User: My target is a YozE family protein from Mesorhizobium: MTFNEFITSRRVVDNPYGDFIKQAQGDQCFPAIENWEQIVEYIRDRRLRRGATAAALTVWRHYLSKTRLN

The starting binder is an antibody Fv: VH: EVQLQQSGAELVRPGALVKLSCKASGFDFTYTDSHWVKQRPEQGLELIGWINGYDGNTIYDPKFQDKASITADTSSNTAYLQLSSLTSEDTAVYYCARPGWTLKVYWGQGTTLTVSS VL: DIKMTQSPSSMSASLGESVTITCKASRDISNVLSWYQQKPWKSPKTLIYYASNLADGVPSRFSGSGSGQDYSLTISSLESDDTATYYCLQIVGLPWTFGSGTKLELK

In silico complex, binder last:
């Protein structure tokens, strides 16, 4: 499962985690993400608000947890 | 004020079972991971495992696979660590740790477990 | 797993000196690294998070630096209260991984 597939399948909850999911799902040009460095670049390139990095890190770790189980 | 409040110290006999708790308050930790960390006297920090706050998925370090069981109650914002078949090797301080909605990790005060005959 | 190589394992220093502790990650962790101080019988205390951000209530004589795979904690103007064990931690990957610790003693 890719990170982009994981993002597409997430429900948007009303918290910082969900804010990042909504941003990513709504971005028609969301890049292929394979590592954390690329998420940092995405945040910079889209000039996302303060707190976006912490929200994205929570989403990223959830993805890693999911993929470690197979 | 952010707090991770852990349950009190335990003195137990070998072979017993114990369940430790860690309640988070003062911040919304929904969907963050709850981690459990072991520290034996004069030793470093060892990750036991974690539970994902979004889907309840648990992952354990292989050396704790048959020792530890991690659960959570999201409605009370509380994580649990159950340790079974206790031996003197389980005598340690046990910490919970959780990332918040910041880049910072929050630590509980620790729970001392003493296993003695 | 991301390996964290922390050095030195122990050191002695005098009051007023500056010391530097290092952690090297086995791969790029993009500044998602924290430094902790731990005293006997106490939980770890956050000093630095995201490589260089000073935690609230921590004296400015503590500073963090680095990027990519290489990170440092510098403690300037050492005080006797700085006798402790120091750890780095990366949280970008799962599992979390700690450095092995640096035990600092004042002469």

How does it sit?

Expert: All structures and binding effects here are computed, and none has been tested experimentally. Numbering runs sequentially along each chain. HC and LC mark the antibody's heavy and light chains, and unprefixed residues are the target's.

The Fv lies mainly along the helical stretch from T53 to K66. HC L103 packs on T53 and A54, the second heavy-chain binding loop covers H62, S65 and K66, and LC L94 meets R61, L64 and S65. On the flanks, HC Y31 and HC W101 reach Y17, while LC V32 and LC V92 rest on W36.

User: LC V92 also hydrogen-bonds through its backbone to W60. Is binding gained or reduced with LC V92E?

Expert: Reduced, by prediction. The glutamate only grazes W36, L57 and R61. A charged group probably suits the tryptophan's surface less well than valine does.

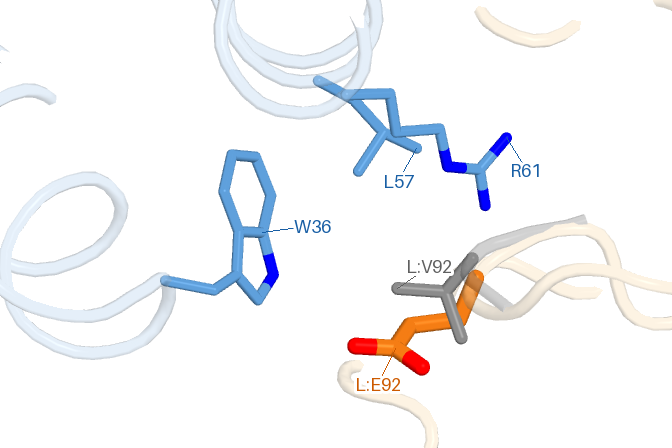
LC V92E near W36, L57 and R61, with the old binder overlaid on the new pose: old side chain gray, new one orange, target residues blue. The close-ups each come from a single predicted structure, whose polar contacts are dashed; the text counts only contacts that most of the models share.

User: HC D33 lightly touches R61, and LC S30 brushes W36 and E37. Does HC D33K + LC S30Y enhance binding?

Expert: No, predicted binding falls sharply, and no reliable pose emerges. Lysine may repel R61, or tyrosine may crowd its site; the effects can't be separated.

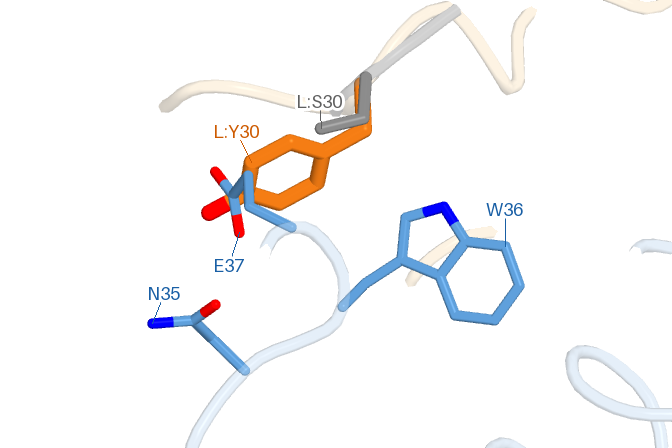
LC S30Y overlaid on the earlier pose, beside N35, W36 and E37.

User: Returning to the valine on W36, is LC V92N an improvement?

Expert: No, a predicted regression, with the pose uncertain. Asparagine is uncharged, so polarity itself may be unwelcome here.

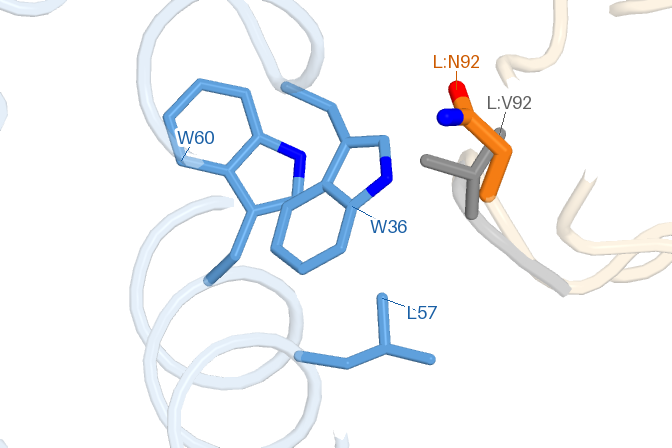
LC V92N with W36, L57 and W60.

User: HC W101 packs on N15, P16, Y17 and T58. Is binding gained or reduced with HC W101N?

Expert: Neither; it's predicted to be about the same. Asparagine merely skims A54. The contacts don't explain why losing so much packing costs so little.

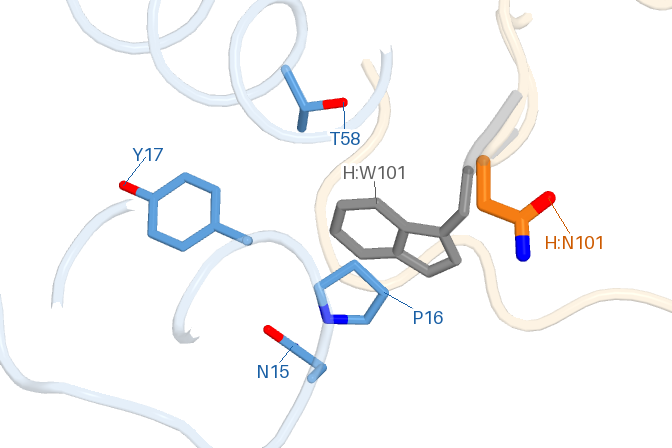
HC W101N with N15, P16, Y17 and T58.

User: HC Y31 lies against V13, N15 and Y17, while LC G93 barely reaches L64. Does HC Y31Q + LC G93K enhance binding?

Expert: No, it greatly reduces modelled binding and leaves no dependable pose. Lost aromatic packing could be responsible, as could a long positive side chain replacing glycine.

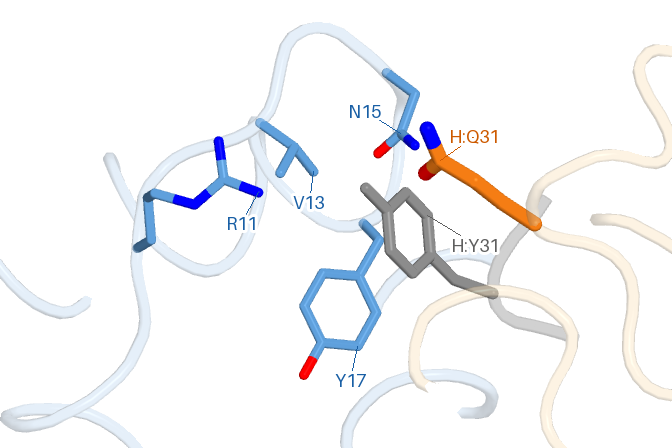
HC Y31Q overlaid on the earlier pose, near V13, N15 and Y17.

User: HC T32 just grazes T58. Does HC T32G represent an improvement?

Expert: Yes, a predicted improvement, and this design becomes the parent sequence. Glycine makes no stable target contact. HC L103 gains packing on L57, while some contacts disappear, including the salt bridge from LC D1 to R68. The benefit may be indirect, with glycine letting the loops settle differently.

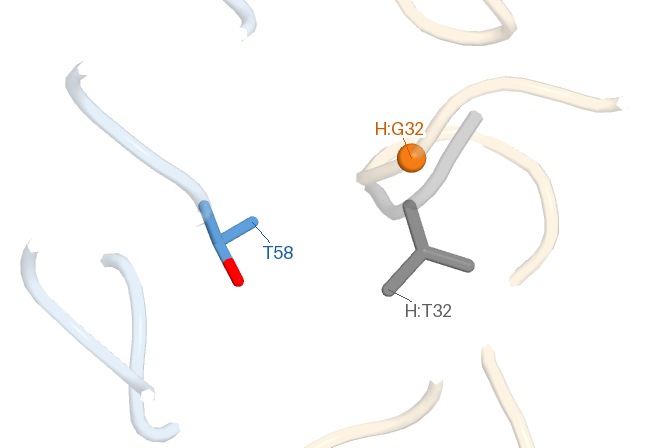
HC T32G beside T58.

User: In this parent, HC D55 only brushes H62 and K66, and HC P99 has no lasting contact. Is binding gained or reduced with HC D55N + HC P99A?

Expert: Greatly reduced in the prediction, which can't place the antibody reliably. Removing a negative charge near K66 or loosening a proline-stiffened loop could each contribute.

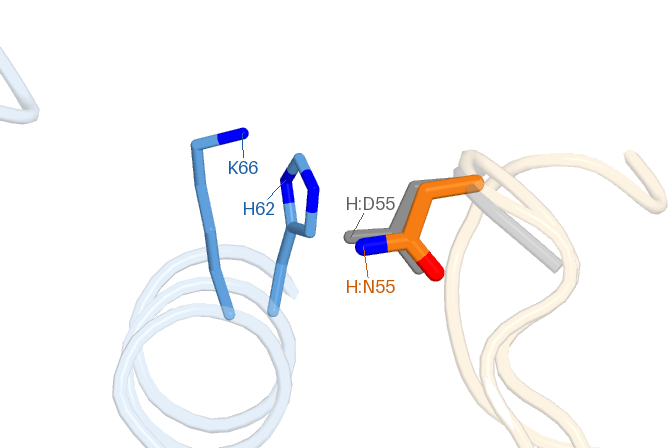
HC D55N overlaid on the earlier pose, near H62 and K66.

User: HC L103 sits on T53, A54 and L57, and LC R27 has no steady contact. Does HC L103Y + LC R27E enhance binding?

Expert: No, it reduces predicted binding. Tyrosine covers the same residues, and the glutamate stays unengaged. LC D1 regains its salt bridge, but LC Y50 loses packing on T53. The larger ring may disturb its neighbor, though either substitution could be the cause.

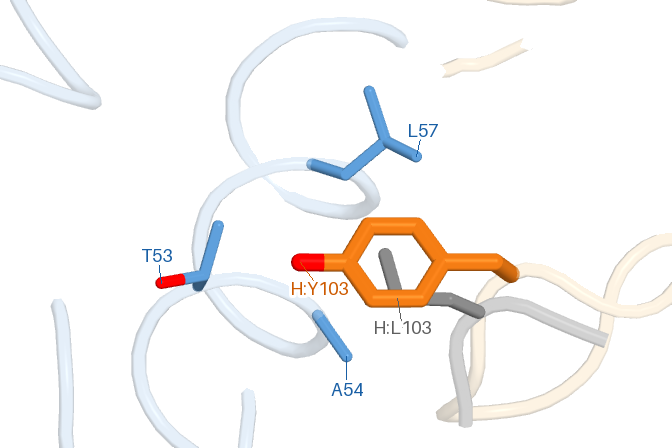
HC L103Y against T53, A54 and L57.

User: HC Y54 packs on H62, and LC G93 lightly touches R61 and L64. Is HC Y54P + LC G93R an improvement?

Expert: No, a large predicted regression, without a trustworthy pose. Proline removes an aromatic contact and constrains the backbone, while arginine adds positive charge near R61. Either might be disruptive.

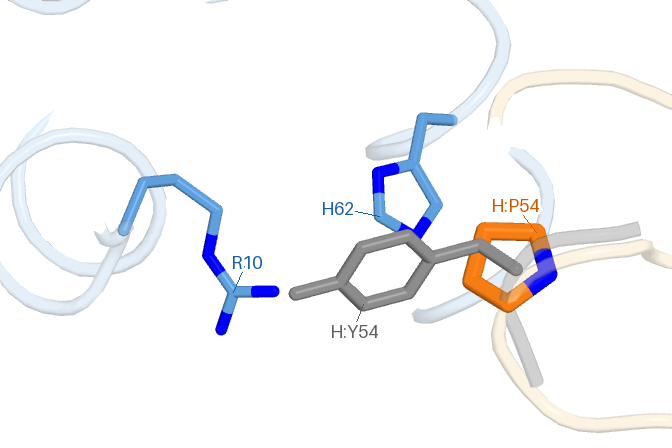
HC Y54P with R10 and H62.

User: HC L103 covers T53, A54 and L57, and LC L94 rests on L64 and S65. Is binding gained or reduced with HC L103W + LC L94H?

Expert: Predicted binding is much reduced, and the pose is unresolved. Tryptophan may be too bulky, or histidine too polar beside L64.

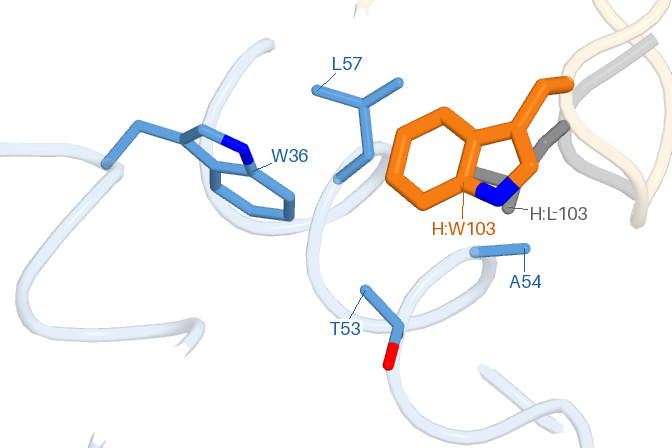
HC L103W with W36, T53, A54 and L57.

User: Neither LC N53 nor LC P95 holds a steady target contact. Does LC N53D + LC P95L enhance binding?

Expert: Yes, it greatly enhances predicted binding, and both substitutions join HC T32G in the parent sequence. The aspartate forms a salt bridge with R50; the leucine has no stable target contact. HC W50 now packs on R61 and S65, and HC D28 hydrogen-bonds to N15, although HC H35 and LC W96 lose contact with R61. Charge pairing could help, as could reshaping the loop by removing proline, but this design can't apportion credit.

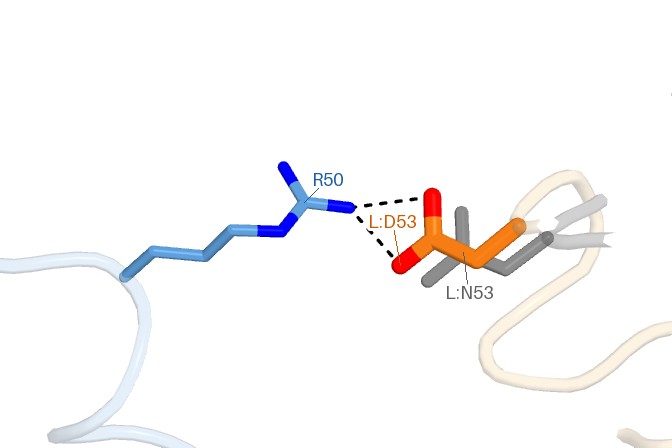
LC N53D beside R50.

User: HC Y31 now packs on V13 and Y17. LC L94 packs on L64, R68, L69 and N70, with a backbone hydrogen bond to R61. Is HC Y31W + LC L94F an improvement?

Expert: No, a predicted regression. Tryptophan adds contact with N15, but phenylalanine loses N70 and the bond to R61. LC V92 loses its backbone bond to R61 too, and HC T58 and HC I59 release R68. The extra bulk at either site may shift the fit.

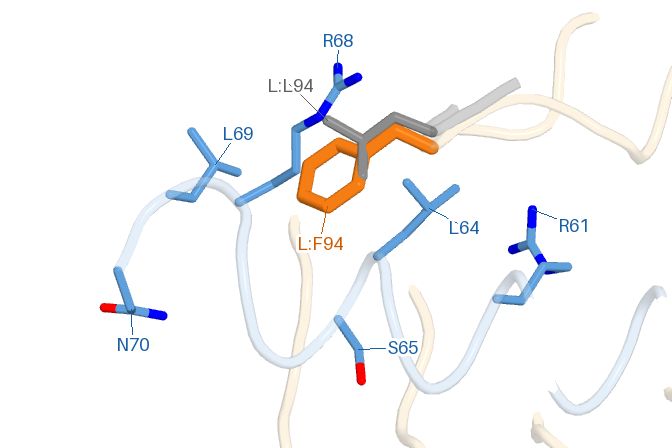
LC L94F among R61, L64, R68, L69 and N70.

User: HC L103 still lies on T53, A54 and L57, and LC D53 pairs with R50. Is binding gained or reduced with HC L103K + LC D53W?

Expert: Reduced, according to the modelling. Lysine packs on A54, L57 and T58 and hydrogen-bonds to T58, while tryptophan trades the salt bridge for packing on R50. Placing a charge on a largely nonpolar patch may be costly, though lysine isn't tested alone.

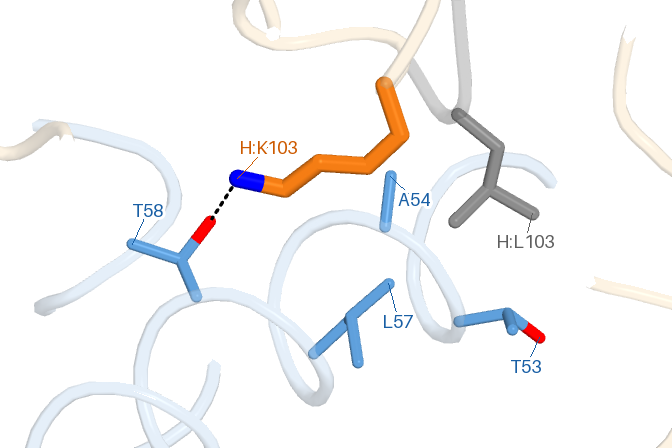
HC L103K with T53, A54, L57 and T58.

User: Does LC D53Y, replacing only that partner of R50, enhance binding?

Expert: No, predicted binding is essentially unaltered, and the parent stays. Tyrosine makes no lasting contact, so the salt bridge appears dispensable. That suggests LC P95L matters to the earlier gain, although it is never tested alone.

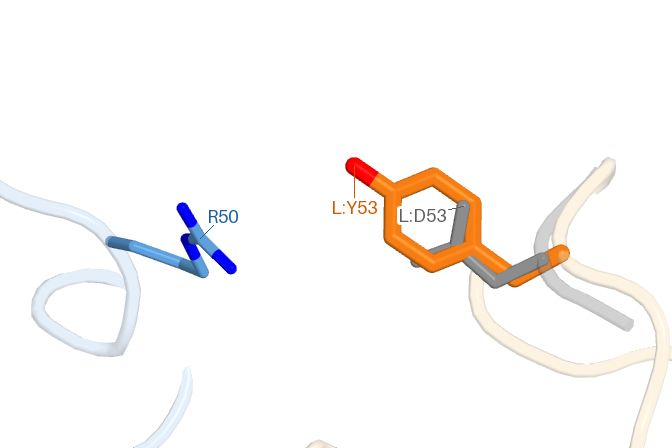
LC D53Y beside R50.

User: LC V92 packs on W36, and its backbone bonds to R61. Is LC V92F an improvement?

Expert: No, a predicted regression. Phenylalanine keeps W36 but loses the backbone bond, and heavy-chain contacts around H62 rearrange. Together with the glutamate and asparagine results, this suggests the site needs a side chain both nonpolar and compact.

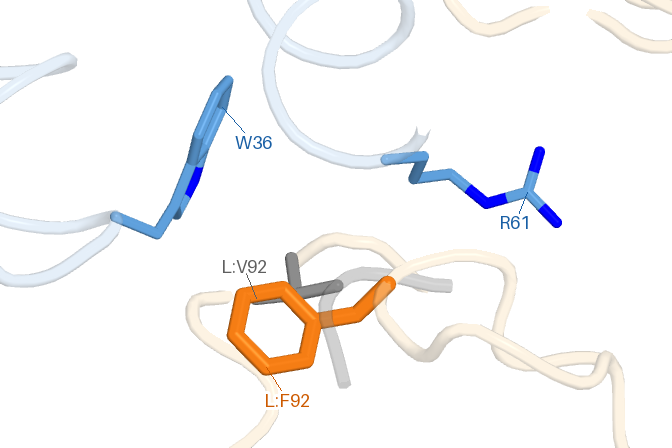
LC V92F with W36 and R61.

User: HC L103 packs on T53, A54 and L57, and LC R27 grazes N70. Is binding gained or reduced with HC L103I + LC R27I?

Expert: Reduced, in the prediction. HC I103 keeps the same partners and LC I27 has no steady contact, but LC V92 and LC L94 lose their backbone bonds to R61. Either substitution might subtly shift the pose.

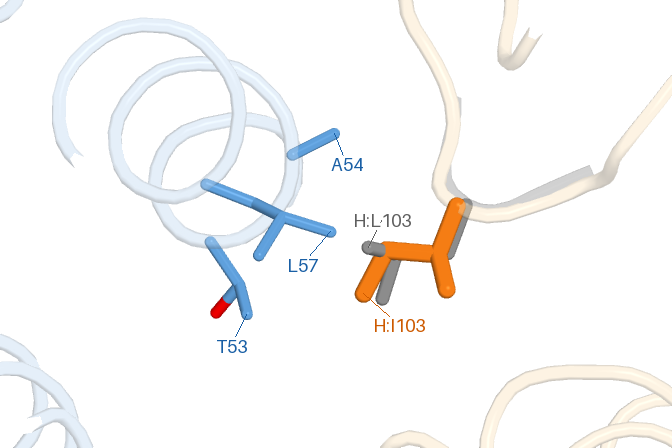
HC L103I against T53, A54 and L57.

User: Which design is best overall?

Expert: HC T32G + LC N53D + LC P95L, with a confidently modelled interface and far better predicted binding than the start: VH: EVQLQQSGAELVRPGALVKLSCKASGFDFTYGDSHWVKQRPEQGLELIGWINGYDGNTIYDPKFQDKASITADTSSNTAYLQLSSLTSEDTAVYYCARPGWTLKVYWGQGTTLTVSS VL: DIKMTQSPSSMSASLGESVTITCKASRDISNVLSWYQQKPWKSPKTLIYYASDLADGVPSRFSGSGSGQDYSLTISSLESDDTATYYCLQIVGLLWTFGSGTKLELK

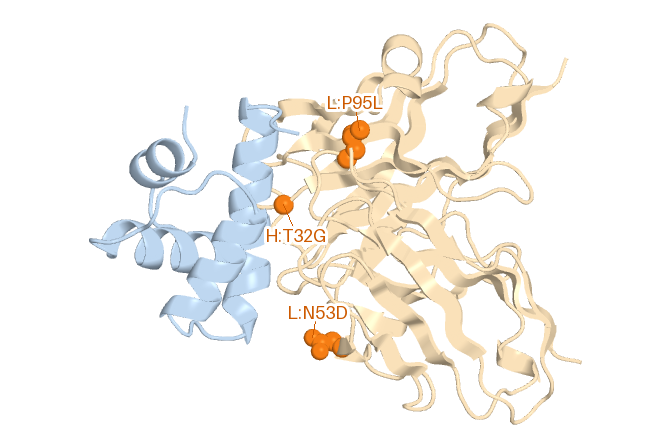
The final complex, with the target pale blue, the binder pale orange and side chains differing from the start as orange spheres.

User: What does this target want from a binder?

Expert: The predictions favor an interface centered on R61, which is hydrogen-bonded by the backbone of LC 91 to 94, paired with HC D33 and covered by HC W50. Around it, they favor compact valine at LC 92 against W36, leucine at HC 103 against T53, A54 and L57, and leucine at LC 94 against L64. The best design also keeps aromatic HC Y31 and HC Y54 on Y17 and H62, acidic HC D55 by K66, and glycine at LC 93. Except for LC V92, the evidence for keeping these side chains comes from paired substitutions and is tentative.

They also favor glycine at HC 32 and, less certainly, leucine at LC 95, probably for loop shape. The packing of HC W101 and the salt bridge to R50 appear optional. The predictions argue against polar or bulky residues at LC 92 and, more cautiously, against added positive charge near R61 or replacing the two interface leucines.